The target is enoyl-CoA hydratase.

Target sequence: MANQLFLAFYKGSGGSLWDKLIDLIIRKTTRGKYSHCELVIAKTEFITGTHYEYETTYHCYTSSPRDGGVRCKVIDSRTGDWDLLPINSSLEQQILTYYAQTKGARYDYCGALGVILGIKQKRSKYFCSEWCFNAITGRTDGWRFSPNQLAVIFKGIYHDKFTGACYV

Starting binder: NEEDEEDFLDMIAVLLGPPEKSEEIIEAAKKEPGFTDKELEKVREKAPEFAKRYEEYKKKHGLDN

The predicted pose of the binder on its target:
């Protein structure tokens, strides 16, 4: 049974004052409502010992400045602070392989500035949209794109599914 | 980890160090939920520190205009 996969885009405001300010600056400079993004694997499991209940947990993968870089974390990405874009569930193994190869890599703060300035960054560090783009596409040029640009790039797939056309 | 903290502080200094940038972001933050007046006042209080670090950053990276 295949897990459901999403690219999740953060549009909230939370954490420390500085976290909230960085999110605001990213939204303003990249001219969109998203400041961060994560790849999500939604796992639905039967809860033993509780009356036929199922629970869905959201396993979120990204390069996170708060968590020191590339990591997986259980987050409730359905809280209203996130927009979820369904992506092809066949990508799960590819994403997990990429995660295993990059786990523990540090966050690229200079890369976040580089998206604004258009400057290529060091290969051993990642910012959130760079990591997500590379994980989905298998490319290495994700350093070019902000979360808002990923939203534009990949929302076309969602619209085409609604019209019956297929992209991957 | 100390390198990560320095990179973070440099990012903040570039984004908020110019005096007009701190005021610009404060005004933008007033229009959004999730910021208190007390928090925004703290940004103003910290602005001289960001400005100082920004000048140091420019010298260190050859960006003195």
């Amino acid at each position: 049974m295949a897990n459901q996969l999403f690219l999740a885009f953060y549009k909230g405001s939370g954490g420390s004052l500085w976290d909230k300010l960085i999110d605001l600056i990213i939204r303003k400079t990249t001219r969109g409502k998203y400041s961060h993004c994560e790849l999500v694997i939604a796992k639905t499991e039967f809860i033993t010992g509780t009356h036929y209940e199922y629970e869905t947990t959201y396993h979120c993968y990204t390069s996170s400045p708060r968590d020191g870089g590339v990591r997986c974390k259980v987050i409730d990405s359905r809280t209203g602070d996130w927009d979820l874009l369904p992506i092809n569930s066949s990508l799960e193994q590819q994403i997990l392989t990429y995660y295993a190869q990059t786990k523990g890599a540090r966050y690229d703060y200079c890369g976040a500035l580089g998206v604004i300035l258009g400057i290529k960054q060091k290969r051993s560090k990642y910012f959130c949209s760079e990591w997500c783009f590379n994980a989905i596409t298998g490319r290495t040029d994700g350093w070019r794109f902000s979360p808002n640009q990923l939203a534009v790039i990949f929302k076309g797939i969602y619209h085409d599914k609604f019209t019956g056309a297929c992209y991957v | 980890n100390e390198e990560d903290e320095e990179d973070f502080l440099d990012m903040i200094a570039v984004l908020l160090g110019p005096p007009e940038k701190s005021e610009e972001i404060i005004e933008a933050a007033k229009k959004e939920p999730g910021f208190t007046d007390k928090e925004l006042e703290k940004v103003r209080e910290k602005a001289p520190e960001f400005a100082k670090r920004y000048e140091e950053y420019k010298k260190k990276h050859g960006l003195d205009n």

Nothing here was tested in an assay: all structures and effects on binding are a model's predictions.

Basically, F35->E pushed predicted binding far downward. In a binder loop, F35 had rested against the target's L17, K20, L21 and L24; with glutamate, no reliable complex emerged. A charge was probably poorly tolerated among those leucines.

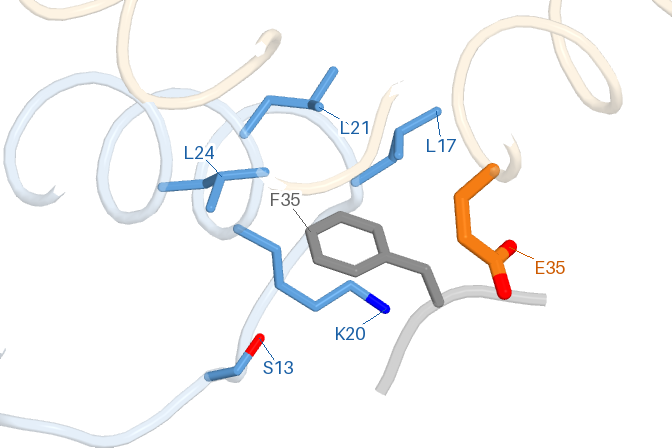
F35->E overlaid on the earlier pose near target L17, K20, L21 and L24, with the old side chain gray, the new one orange and target residues blue. Here and below, any dashes link polar atoms that lie close in one sampled model; the discussion ignores those that don't recur across predictions.

The F35->L variant was predicted to engage the target less strongly than the starting design did. Leucine kept the contact with target K20 but lost L17, L21 and L24, and new contacts elsewhere did not compensate. Hydrophobicity alone seemed insufficient without the ring's reach.

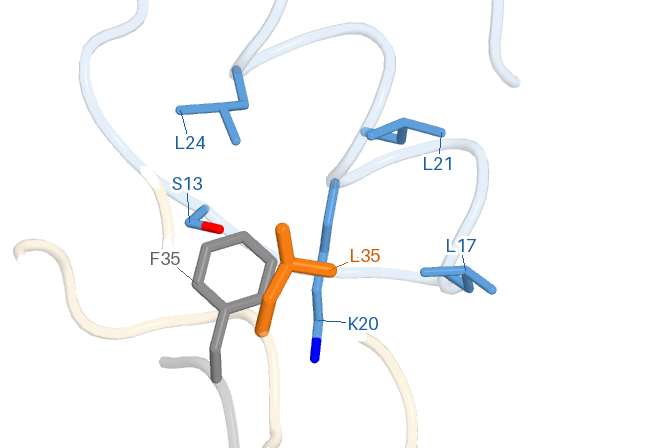
F35->L beside target L17, K20, L21 and L24.

Applied together, E3->D, F8->D and F35->T were predicted to be highly detrimental to binding. No credible pose remained. In the binder's first helix, E3 had formed a salt bridge with target K125, and F8 had leaned on target Y109. Losing both aromatic rings was a plausible cause, though the substitutions were not separated.

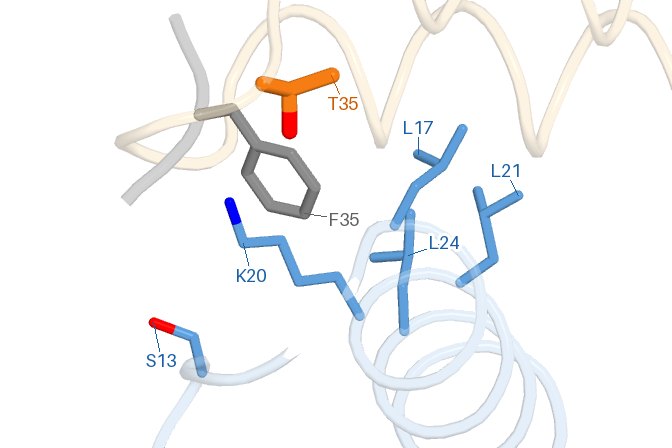
F35->T with target L17, K20, L21 and L24.

I12->F in the binder likely made a better binder than the starting design. From the first helix, isoleucine had reached only target I22, whereas phenylalanine also covered W18 and L21, apparently filling out a hydrophobic surface. Binder F8 gained target W18 too, and binder D7 paired with target K122. This became the best design so far.

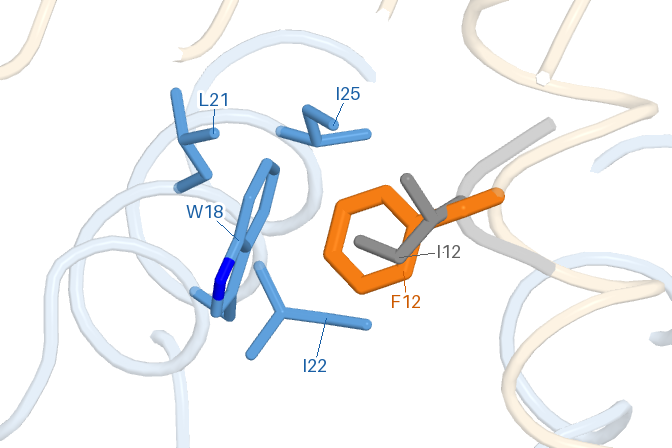
I12->F among target W18, L21, I22 and I25.

It would seem that D4->G, F12->W and A28->G left predicted affinity lower. Tryptophan kept the ring's partners and added target I25, but glycine at binder position 4 gave up a salt bridge to target R106. Position 28, in the second helix, only grazed target L24 either way. Glycines can destabilize helices, so the tryptophan was not necessarily at fault.

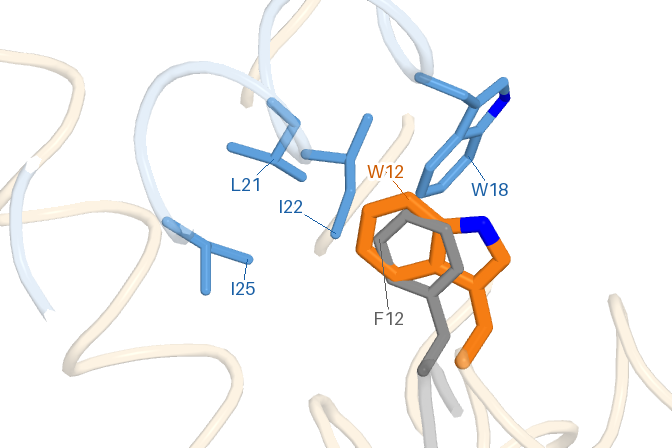
F12->W among target W18, L21, I22 and I25.

The takeaway for D7->L, G34->I and F50->L was that predicted binding deteriorated sharply. The complex could not be placed with confidence. Binder D7 had touched target Y109 and paired with K122 and K125, charges that leucine could not complement. The backbone of loop residue G34 had hydrogen-bonded to target K20, and third-helix F50 had met target W18, so each change could have contributed.

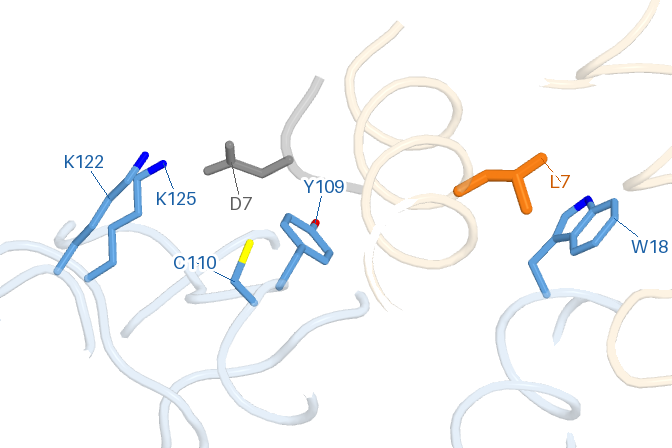
D7->L overlaid on the earlier pose near target Y109, K122 and K125.

Basically, F12->P drove modelled binding steeply downward. Phenylalanine had covered target W18, L21 and I22, while proline held no lasting contact. Lacking a backbone NH, it may also have distorted the binder's first helix.

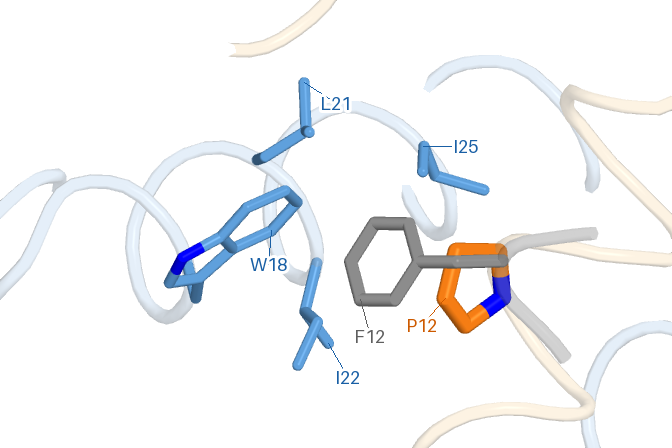
F12->P facing target W18, L21, I22 and I25.

The variant with E39->Q, K42->Y and F50->E was predicted to engage the target far less strongly than the best design so far. All lay in the binder's third helix. Glutamine reduced a salt bridge with target K20 to a hydrogen bond, tyrosine added target W18 to its L17 contact, and glutamate at 50 let go of W18, as did binder K46. The losses apparently outweighed the gain.

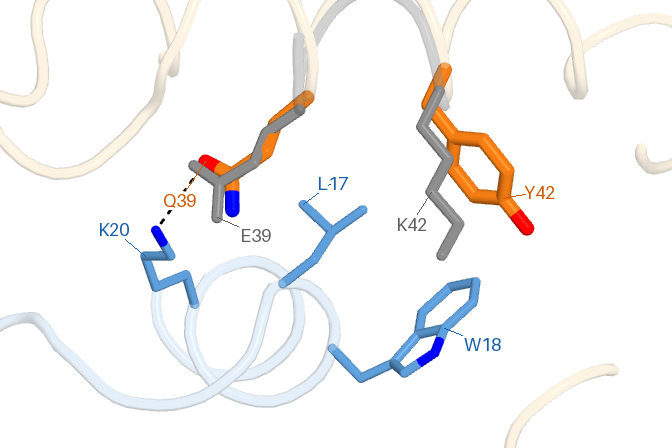
E39->Q and K42->Y beside target L17, W18 and K20.

Applied to this binder, F8->M, M11->F and G34->S were predicted to be beneficial. In the first helix, F11 kept target I22 and Y109 and added I25 and L113, while M8 kept Y109 and traded W18 for I22. S34 preserved the backbone hydrogen bond to target K20 and added a hydrogen bond to S13. Broader packing and the extra polar contact could both have helped. All three substitutions were carried forward.

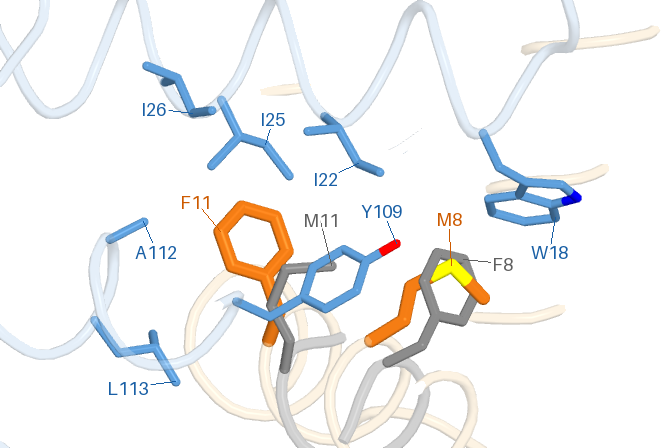
M11->F and F8->M among target W18, I22, I25, Y109 and L113.

D4->N, F11->Q and K42->E together likely made a poorer binder than the best design so far. Q11 hydrogen-bonded to the backbone of target Y109 and C110 but abandoned I22, I25 and L113. N4 made only a hydrogen bond where there had been a salt bridge to target R106, and E42 lost target W18. New hydrogen bonds seemingly did not repay the lost packing and charge pairing.

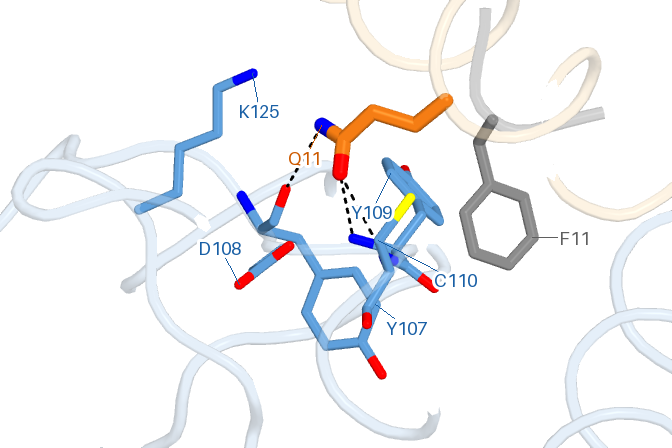
F11->Q near target Y109 and C110, with the old binder overlaid on the new pose.

It would seem that F35->H left computed affinity much lower. No dependable pose was found. Histidine kept a ring, but a smaller, more polar one, presumably ill suited to target L17, L21 and L24.

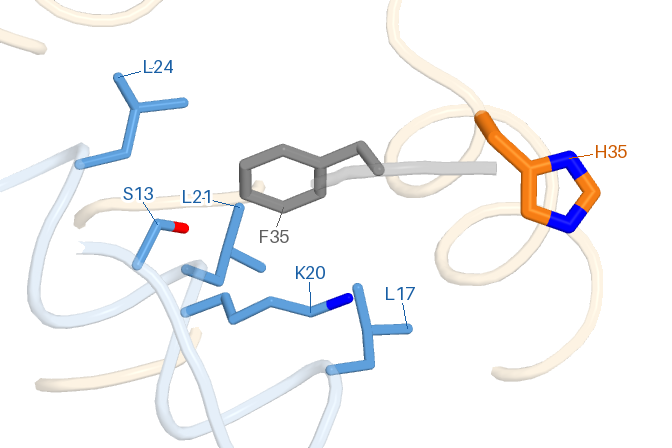
F35->H overlaid on the earlier pose near target L17, K20, L21 and L24.

For E39->D, the takeaway was that predicted binding held steady. Aspartate retained both the contact with target L17 and the salt bridge to K20, suggesting that either acid could serve. The binder kept E39.

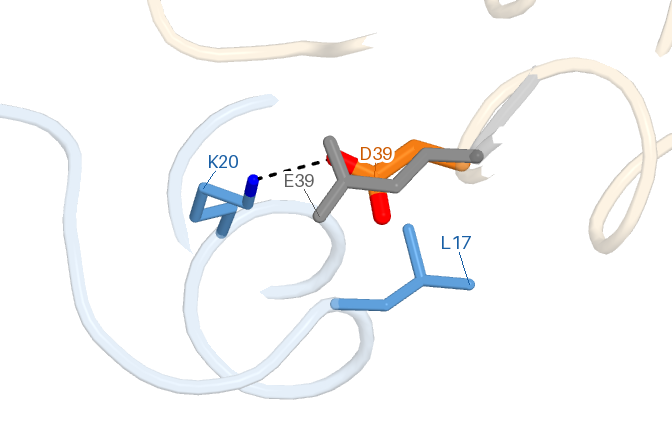
E39->D beside target L17 and K20.

Basically, L16->K, E39->D and K42->M sent predicted binding far downward. The model found no convincing complex. Since E39->D alone had been tolerated, suspicion fell on the others: lysine put a charge where first-helix L16 had met target I25, and methionine replaced a lysine lying against target L17 and W18.

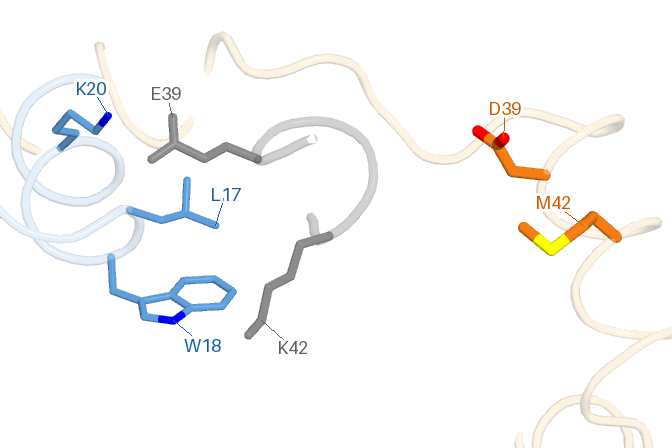
E39->D and K42->M overlaid on the earlier pose near target L17, W18 and K20.

The L15->A variant was predicted to engage the target more strongly than the best design so far. In the first helix, leucine had touched target I25 and L113; alanine kept only I25. The contacts did not explain the gain, although a smaller side chain may have eased crowding near binder F11. A15 was carried forward.

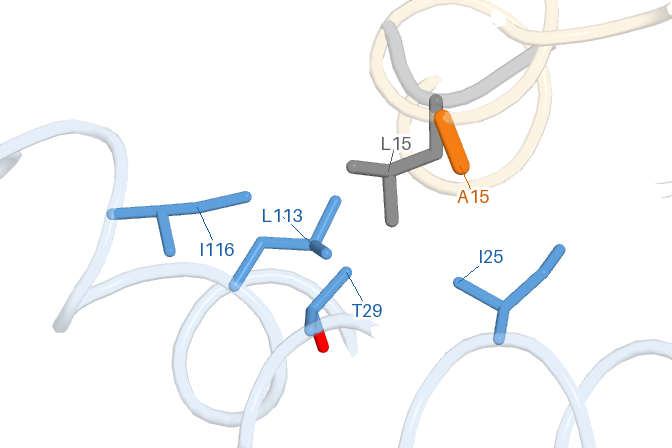
L15->A near target I25, T29, L113 and I116.

Applied together, D7->Q, E39->Y and K42->Y were predicted to be very damaging to binding. No trustworthy pose resulted. The binder had lost the acids that paired with target K122, K125 and K20, and had gained bulky rings near target L17. Either effect might have been responsible.

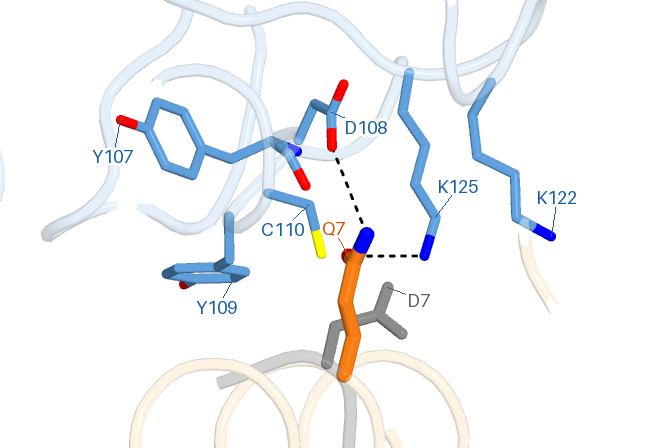
D7->Q near target Y109, K122 and K125.

A28->I in the binder was likely on par with the best design so far. Isoleucine kept target L24 and added K28, but the binder's I25 lost its contacts with the target's I25 and K28. The exchange apparently evened out, and alanine stayed.

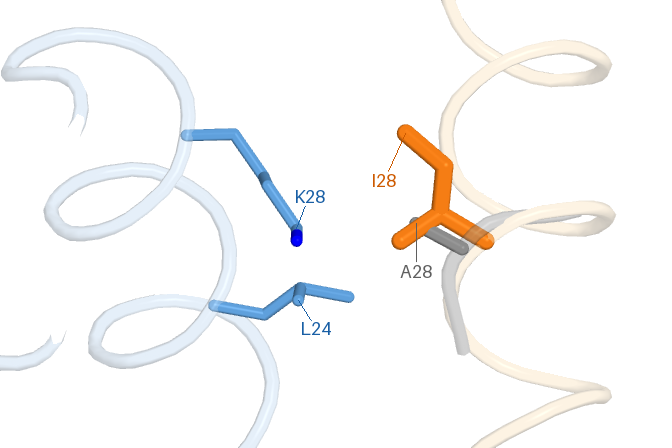
A28->I beside target L24 and K28.

It would seem that V43->I left modelled affinity about where it was. Both side chains reached target L17 and L21 from the third helix, so the extra carbon found no new partner. Binder F50 lost target W18 with no evident net cost. Valine was retained.

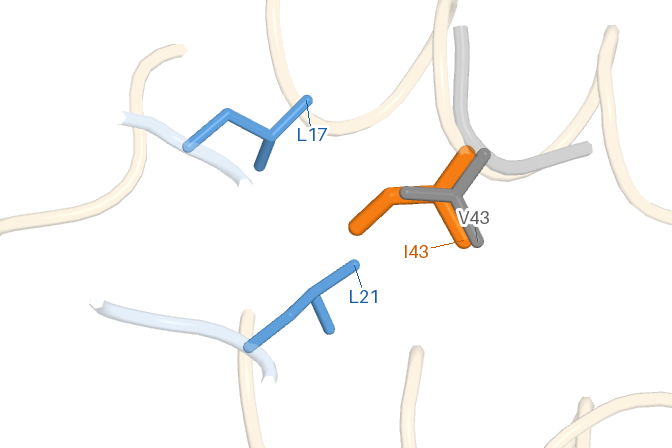
V43->I beside target L17 and L21.

The takeaway for N1->D, D7->L and E39->D was that computed binding deteriorated greatly. The pose became unreliable. Binder N1 had only brushed target R106, and E39->D had been neutral alone, so the likeliest cause was the loss of D7's salt bridges to target K122 and K125.

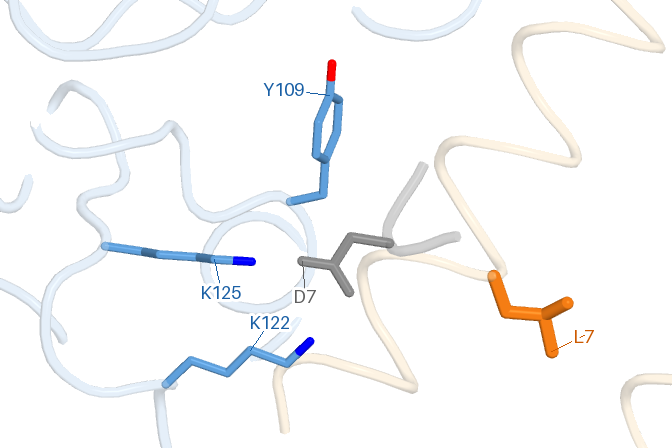
D7->L overlaid on the earlier pose near target Y109, K122 and K125.

Basically, M8->D, A15->Y and F50->L pushed predicted binding sharply downward. Again no confident complex formed. Aspartate brought a charge where methionine had met target Y109, tyrosine may have crowded target I25, and leucine replaced the ring against target W18. Their separate effects remained unknown.

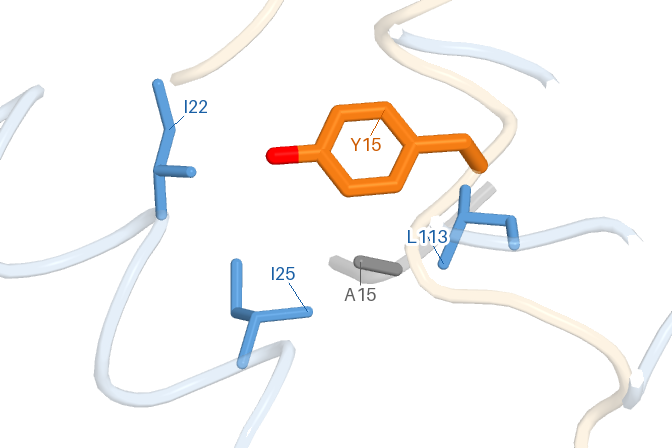
A15->Y overlaid on the earlier pose near target I22, I25 and L113.

The best design overall carried F8->M, M11->F, I12->F, L15->A and G34->S. It had a confidently modelled interface and was predicted to bind far better than the starting design.

Final binder: NEEDEEDMLDFFAVALGPPEKSEEIIEAAKKEPSFTDKELEKVREKAPEFAKRYEEYKKKHGLDN

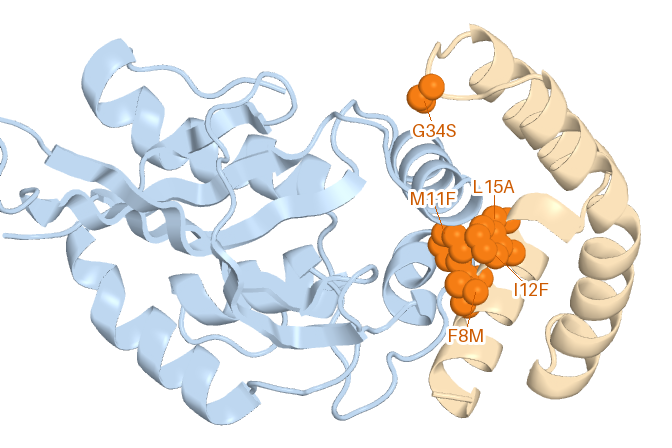
The whole final complex, with the target pale blue, the binder pale orange and side chains that differ from the start as orange spheres.

For this target, the predictions favored large hydrophobic rings against the helical surface running from L17 to I25 and across to Y109 and L113. Binder F35 covered target L17, K20, L21 and L24, and no replacement tried matched it. Binder F12, a gain on its own, covered target W18, L21, I22 and I25. Binder F11 spanned target I22, I25, Y109, A112 and L113, though its benefit was seen only alongside M8 and S34. Close by, position 15 did better with alanine than with leucine, while extra bulk at 28 or 43 brought nothing.

Around this core, the predictions favored acids facing the target's basic residues: binder E3 and D7 toward K125, D7 also toward K122, D4 toward R106, and either E or D at 39 toward K20. Evidence for needing those charges came only from combined substitutions, as did the case against charges at binder positions 8 and 16 and a polar residue at 11. The clearest things to avoid were proline at 12 and a smaller, polar or charged side chain at 35.